# Mutating a minibinder against a gammaproteobacterial acyltransferase

The target was an acyltransferase from Gammaproteobacteria.

Target sequence: MSIQNLAPLLVVGESTGSINLDGAEDFHAALSSMVGQAQSTVMLFTQELDPELYDQAEFIKAVSDTARSNKRCEIHILICNSSKVARSGHRLIELQKRLSSAIKIHNIPDTEPANNGEFVIVDGIAITHRFSMGFMQGSCEFKSPSEAQKKARYFDRVWRASSPCQEFRRLGI

Starting binder sequence: STPAERARLHAKSPAELRAMIEGARDVLARNERARRSEGYRLRRGAPRPPESVQIILRALEAVEREQ

The predicted pose of the binder on its target:
Amino acid sequence: MSIQNLAPLLVVGESTGSINLDGAEDFHAALSSMVGQAQSTVMLFTQELDPELYDQAEFIKAVSDTARSNKRCEIHILICNSSKVARSGHRLIELQKRLSSAIKIHNIPDTEPANNGEFVIVDGIAITHRFSMGFMQGSCEFKSPSEAQKKARYFDRVWRASSPCQEFRRLGI
Amino acid sequence: STPAERARLHAKSPAELRAMIEGARDVLARNERARRSEGYRLRRGAPRPPESVQIILRALEAVEREQ
């Protein structure tokens, strides 16, 4: 049984405790709920923007709704290897092109040490963490300001050293 | 849990409440297995208890008893 039945009851900034995630359905429920509650920031650190996690209708809807309804919300995406999704296409990239003021995608610099995990941070308070790219295992916490802020500071440092993904930019910007 | 949360739970059908209770218990069991797993602890540290799920489960069980 996944966390699908519980995710609607979890509140960013209020619901304490760690929840183990196992399998794609757990991640879909956690990510959609957490991103859908974003008020100021969403930080997505990803290896290849794995379509099984991030090219899913529920996640795309959560990002779109958040970007459209919370105009102050900044959605920043760091990607290690953009070449696969640039060739194959990805609905999050299409969404970014339509909402380019709210959603930014940058390449992680080649000089950054390898990082095998992925994470999403919401409002510097909540985190969903996929432990390793090859596995659908991780955890989420809807209120973990110390861990979320630590990873957000790391994200910000890499972001400042990163550059926009040229292949994802909207023509005529 | 808040009075508004309890009111929303009372609107659920008995089948929905049972499914939510089973889901909450499964989350707690998975957390307990991870906390007791030496391999998991060595790789990840002991996970913090899912406190909100514990609170939600107690509220769900109370509502189910009232039905």
């Amino acid at each position: 049984m996944s966390i699908q039945n519980l995710a609607p009851l979890l509140v960013v900034g209020e619901s304490t405790g760690s929840i183990n995630l196992d399998g794609a359905e757990d991640f879909h429920a956690a990510l959609s709920s957490m991103v859908g509650q974003a008020q100021s920031t969403v930080m997505l650190f990803t290896q290849e923007l794995d379509p099984e996690l991030y090219d899913q209708a529920e996640f795309i809807k959560a990002v779109s709704d958040t970007a459209r309804s919370n105009k102050r919300c900044e959605i920043h995406i760091l990607i290690c290897n953009s070449s696969k999704v640039a060739r194959s296409g990805h609905r999050l990239i299409e969404l970014q092109k339509r909402l380019s003021s709210a959603i930014k995608i940058h390449n992680i610099p080649d000089t950054e040490p390898a990082n095998n995990g992925e994470f999403v941070i919401v409002d510097g308070i909540a985190i969903t963490h996929r432990f390793s790219m090859g596995f659908m295992q991780g955890s989420c916490e809807f209120k973990s300001p110390s861990e979320a802020q630590k990873k957000a500071r790391y994200f910000d440092r890499v972001w400042r050293a990163s550059s926009p993904c040229q292949e994802f930019r909207r023509l005529g910007i | 849990s808040t009075p508004a949360e309890r009111a929303r739970l009372h609107a659920k059908s008995p089948a929905e409440l049972r499914a939510m209770i089973e889901g909450a218990r499964d989350v707690l069991a998975r957390n307990e297995r991870a906390r007791r797993s030496e391999g998991y602890r060595l790789r990840r540290g002991a996970p913090r208890p899912p406190e909100s799920v514990q609170i939600i489960l107690r509220a769900l069980e109370a509502v189910e008893r009232e039905q």

All structures and binding changes described here were computed, and none was measured in a laboratory.

Round 1. The binder was mutated from R to Y at position 44, in helix 3, and P to R at loop position 49. R44 had rested against target F131, while P49 grazed G17 and S18. Modeling suggested that the binder gained affinity, and this became the working design. Y44 kept the F131 contact and hydrogen-bonded to target Q137, while R49 formed a backbone hydrogen bond with target S18. Either could have helped: tyrosine pairs a ring with a hydroxyl, and replacing proline frees a backbone NH.

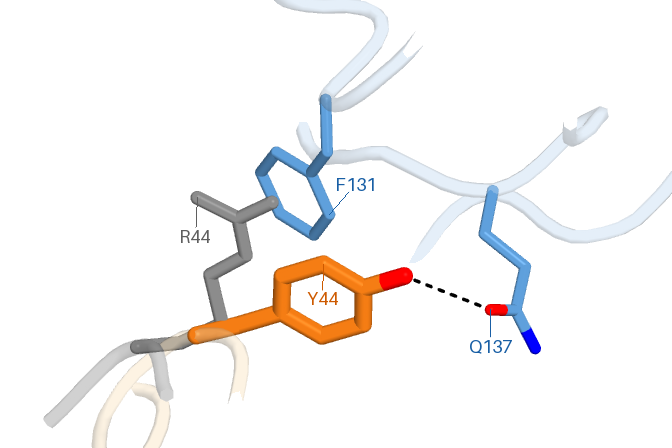
R to Y at binder position 44, with the old side chain gray, the new one orange, and target F131 and Q137 blue. Dashes in these pictures mark polar contacts in a single prediction; the discussion ignores those that don't recur across predictions.

Round 2. Y to F at position 44 was paired with V to M at position 53, in helix 4, where valine touched target L6 and I19. The pair seemed to leave predicted affinity lower and was dropped. F44 met target F131, F135 and Q137, and M53 kept valine's partners, but hydrogen bonds to target Q137, N20, S18 and T16 disappeared. Added nonpolar contact apparently did not repay those losses.

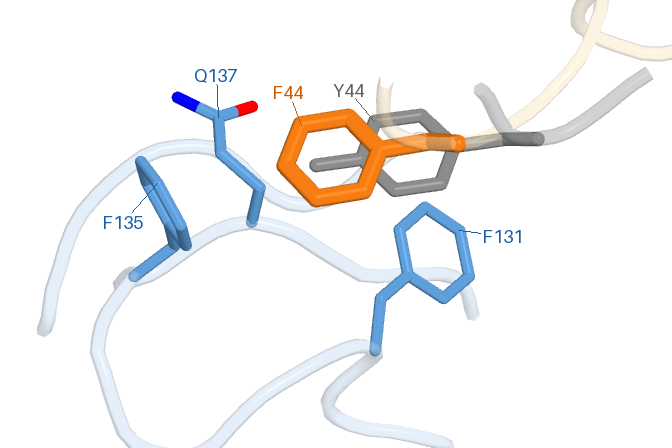
Y to F at position 44, with target F131, F135 and Q137.

Round 3. R to K at position 30, in helix 2, accompanied P to E at loop position 50. R30 had a backbone hydrogen bond to target N20 and a salt bridge with target D26; P50 skimmed target T16 through I19. The variant probably bound far less strongly, by prediction, and was discarded. It could not be placed reliably on the target. Lysine preserves the charge, so losing proline's rigidity was a plausible but unisolated cause.

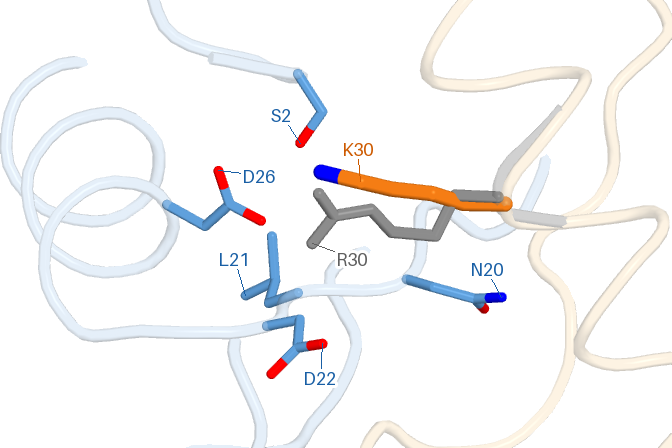
R to K at position 30, overlaid on the earlier pose, with target N20 and D26 among the residues drawn.

Round 4. Y to H at position 40, in helix 3, came with P to I at position 50. Y40 lay at the fringe of target N20, F131 and G138. The pair greatly weakened predicted binding and was not kept. Again no dependable pose emerged after P50 was replaced, hinting that proline shaped the loop, although H40 may have contributed.

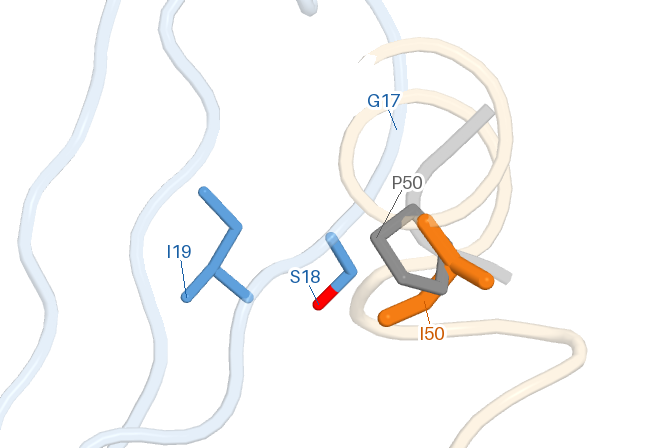
P to I at position 50, overlaid on the earlier pose, with target G17, S18 and I19.

Round 5. Y to R at position 44, beside target F131 and Q137, was combined with I to D at position 56, where helix 4 met target L9. The modeled grip loosened sharply, and the working design stood. The binding position became uncertain. Since the starting binder had docked with R44, suspicion fell mainly on D56, a charge where leucine would favor a nonpolar partner.

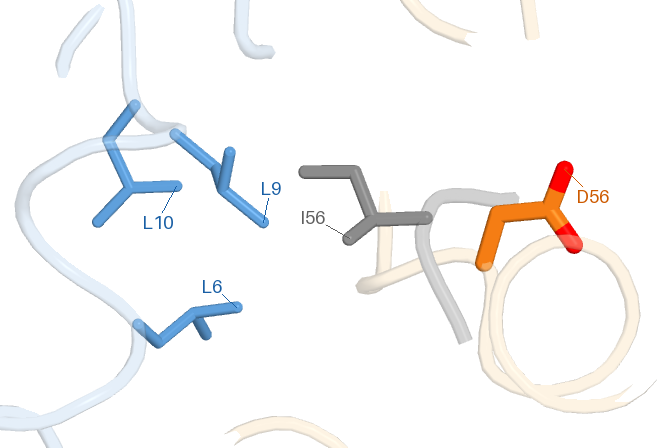
I to D at position 56, overlaid on the earlier pose, with target L6, L9 and L10.

Round 6. Helix 2 received V to H at position 27 and N to Y at position 31. V27 had nestled against target S2, L6 and I19; N31 brushed S18 and N20. Modeling suggested a large loss of affinity, and both were abandoned. No trustworthy complex resulted, perhaps because the larger rings crowded this surface.

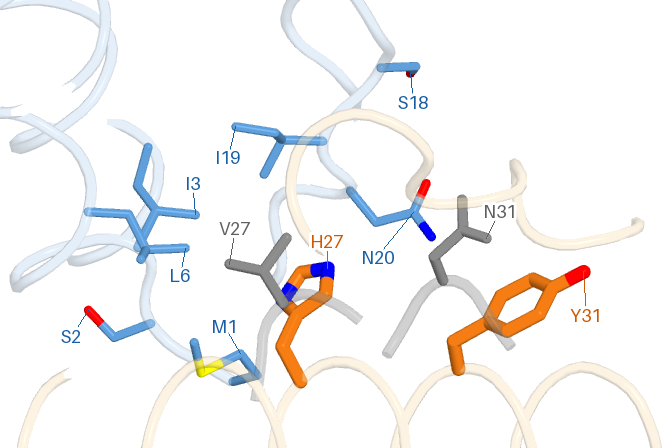
V to H at position 27 and N to Y at position 31, with target residues including L6, I19 and N20.

Round 7. R to Y was introduced at both positions 30 and 49, which had bonded to target N20 and D26 and to target S18, respectively. This appeared to leave predicted affinity much lower, and neither mutation was retained. Without a reliable pose, it was unclear whether bulky rings or lost charges mattered.

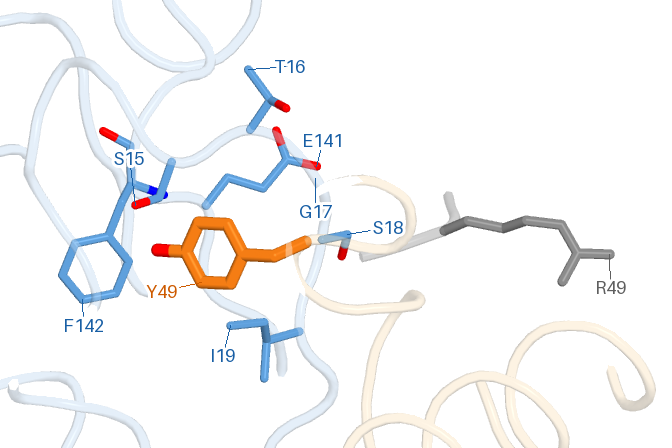
R to Y at position 49, overlaid on the earlier pose, with target S15 through I19, E141 and F142.

Round 8. E to H at position 38, which had no lasting target contact, joined Y to A at position 44, the partner of target F131 and Q137. The variant was predicted to bind far less strongly and was set aside. Neither new residue engaged the target, although binder N31 gained contacts along target S18 to N20. Alanine was presumably too short to replace the ring.

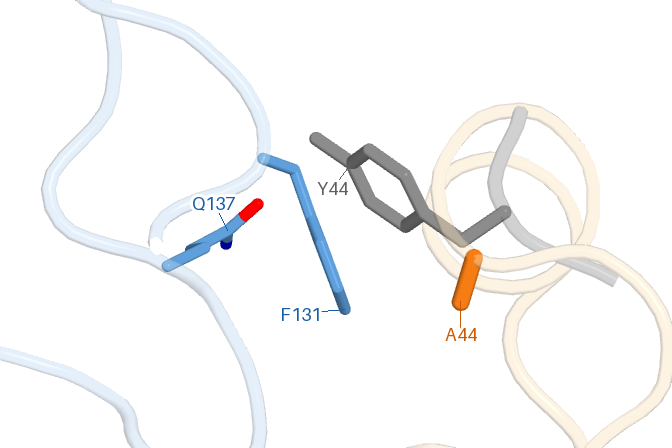
Y to A at position 44, with target F131 and Q137.

Round 9. Helix 4 received E to D at position 51 and L to F at position 60. E51 had hydrogen-bonded to target T16, and L60 lay against target L9. These mutations severely weakened computed binding and were dropped. The pose became unreliable; aspartate may have fallen short, or phenylalanine may have fitted poorly.

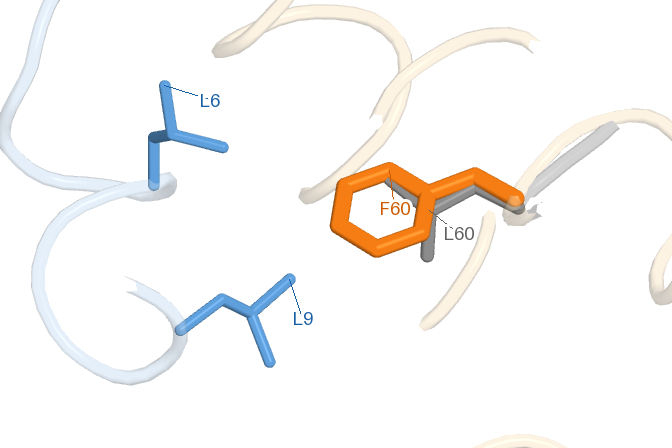
L to F at position 60, overlaid on the earlier pose, with target L6 and L9.

Round 10. V to L at position 63 altered a helix 4 residue with no persistent target contact. The predicted grip tightened, and the variant became the working design. L63 also stayed clear, but in helix 1, R6 now touched target V11 and H10 met target P8 and L9. The bond from binder R49 to target S18 lapsed. The benefit was presumably indirect, perhaps through leucine's greater helix propensity or altered packing within the binder.

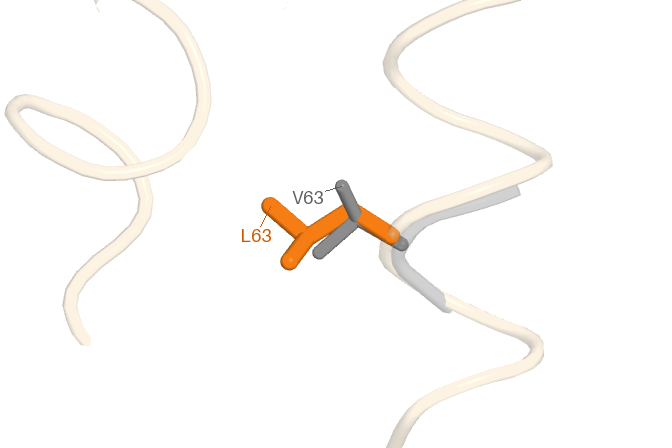
V to L at position 63, with no target residue near enough to draw.

Round 11. Y to E at position 44 accompanied R to M at position 49. Y44 had leaned on target F131, while R49 now only grazed G17 and S18. Modeling suggested that the binder lost much affinity, so the pair was rejected. M49 made a backbone bond with target S18, but E44 sat near target E147. Repulsion between the acids and loss of the ring were likely causes.

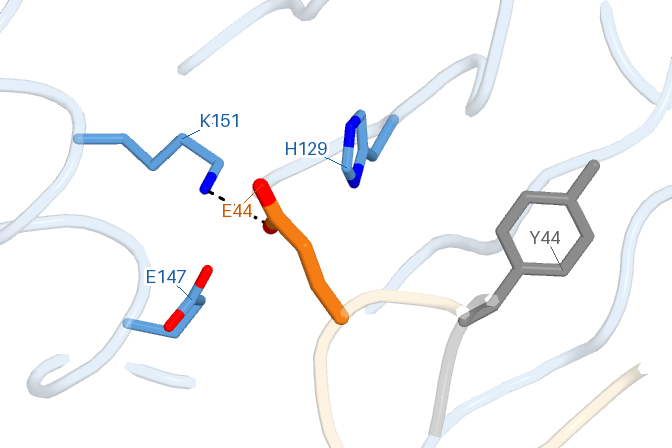
Y to E at position 44, with the old binder overlaid on the new pose and target H129, E147 and K151.

Round 12. R to S at position 30 replaced the partner of target N20 and D26. This seemed to leave predicted affinity about where it was, and R30 stayed. S30 hydrogen-bonded to target N20, and binder N31 bonded to the backbone of target S18 and N20. The salt bridge thus looked dispensable, possibly because these bonds compensated.

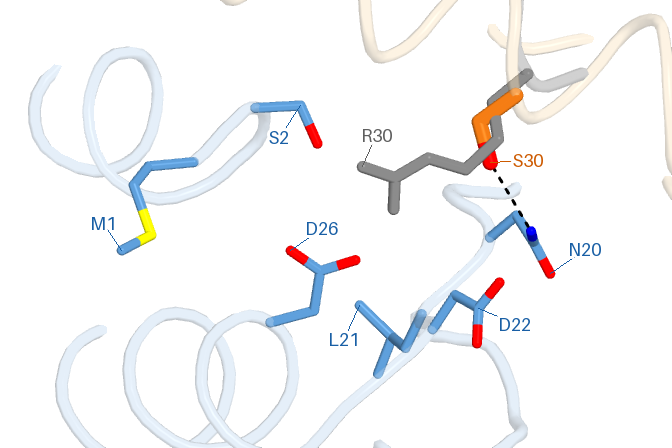
R to S at position 30, with target residues including N20 and D26.

Round 13. R to M was tried at position 6, where arginine had bonded to the backbone of target L9, touched V11 and formed a salt bridge with E14. The variant was predicted to bind about as strongly and was not adopted. M6 settled against target L9, so nonpolar contact may have offset the lost polar interactions.

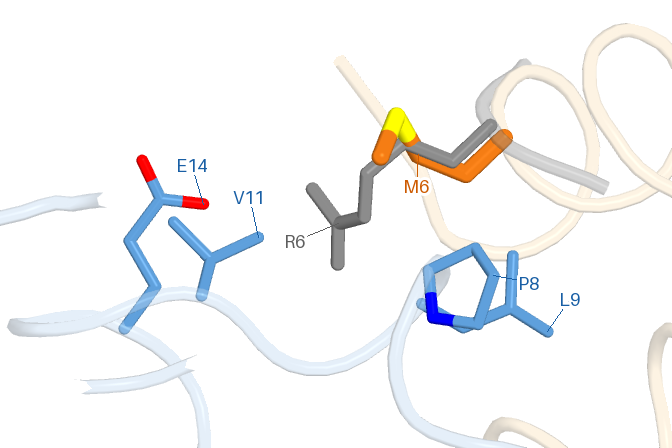
R to M at position 6, with target P8, L9, V11 and E14.

Round 14. L to R at position 9, in helix 1, came with S to G at position 52, in helix 4. Binder L9 had no stable target contact, whereas S52 touched target S15 and T16 and hydrogen-bonded to the latter. The pair strengthened predicted binding and entered the working design. R9 remained out of contact, and G52 kept only the backbone bond with target T16. The contacts did not explain the gain, and neither mutation was isolated.

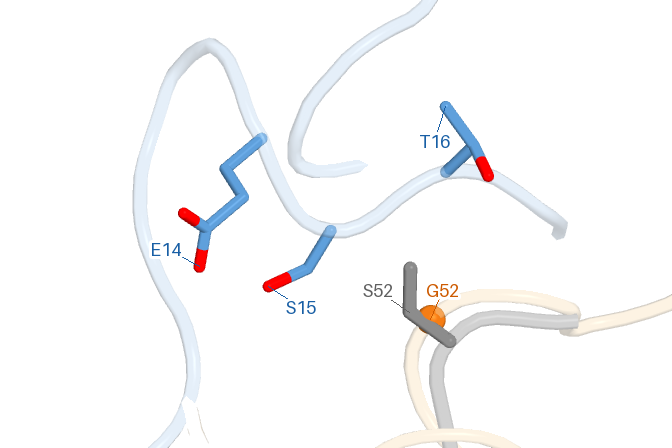
S to G at position 52, with target E14, S15 and T16.

Round 15. Y to E at position 40 replaced a ring that by now rested on target F131. The modeled grip loosened, and Y40 was retained. E40 made no sustained contact, and binder R30 lost bonds to target S2 and N20 while gaining one to M1. A carboxylate was probably a poor substitute beside phenylalanine.

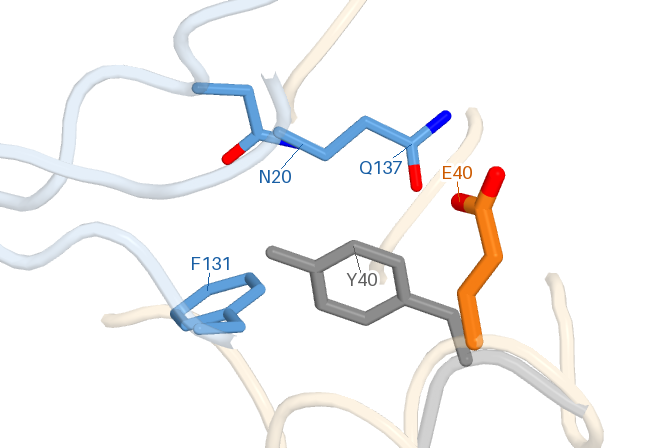
Y to E at position 40, with target N20, F131 and Q137.

Round 16. G to F at position 23 and A to V at position 24 enlarged helix 2 residues that had lightly touched target S2 and L6, respectively. Modeling suggested a steep loss of affinity, and neither was kept. F23 met target S2, I3 and N5, and V24 still only brushed L6, but binder V27 lost target I19. The added bulk may have displaced the helix.

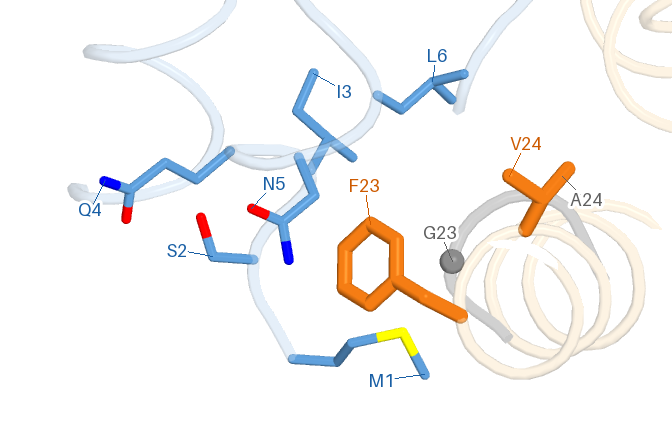
G to F at position 23 and A to V at position 24, with target M1 through L6.

The best design came from round 14 and was predicted to bind far better than the start, with a confidently modeled interface. It carried L to R at position 9, R to Y at 44, P to R at 49, S to G at 52 and V to L at 63.

Final binder sequence: STPAERARRHAKSPAELRAMIEGARDVLARNERARRSEGYRLRYGAPRRPEGVQIILRALEALEREQ

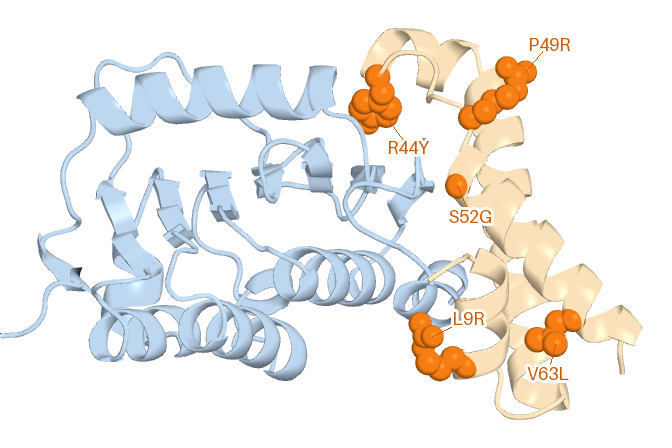
The final complex, with the target pale blue, the binder pale orange, and side chains that differ from the start as orange spheres.

The predictions favored aliphatic side chains at binder positions 27, 53, 56 and 60, covering target L6, L9 and I19, and tyrosines at 40 and 44 against target F131. Backbone hydrogen bonds ran from binder R48 to target S18 and from binder E51 and G52 to target T16, and R48 also paired with target E141. Binder position 30 accepted arginine or serine beside target N20, and position 6 accepted arginine or methionine. Leucine was preferred to valine at 63, outside the interface. The predictions disfavored an acid at 40 and, with less certainty because mutations came in pairs, acids at 44 or 56, alanine at 44, replacement of P50, and added bulk on the target-facing side of helix 2.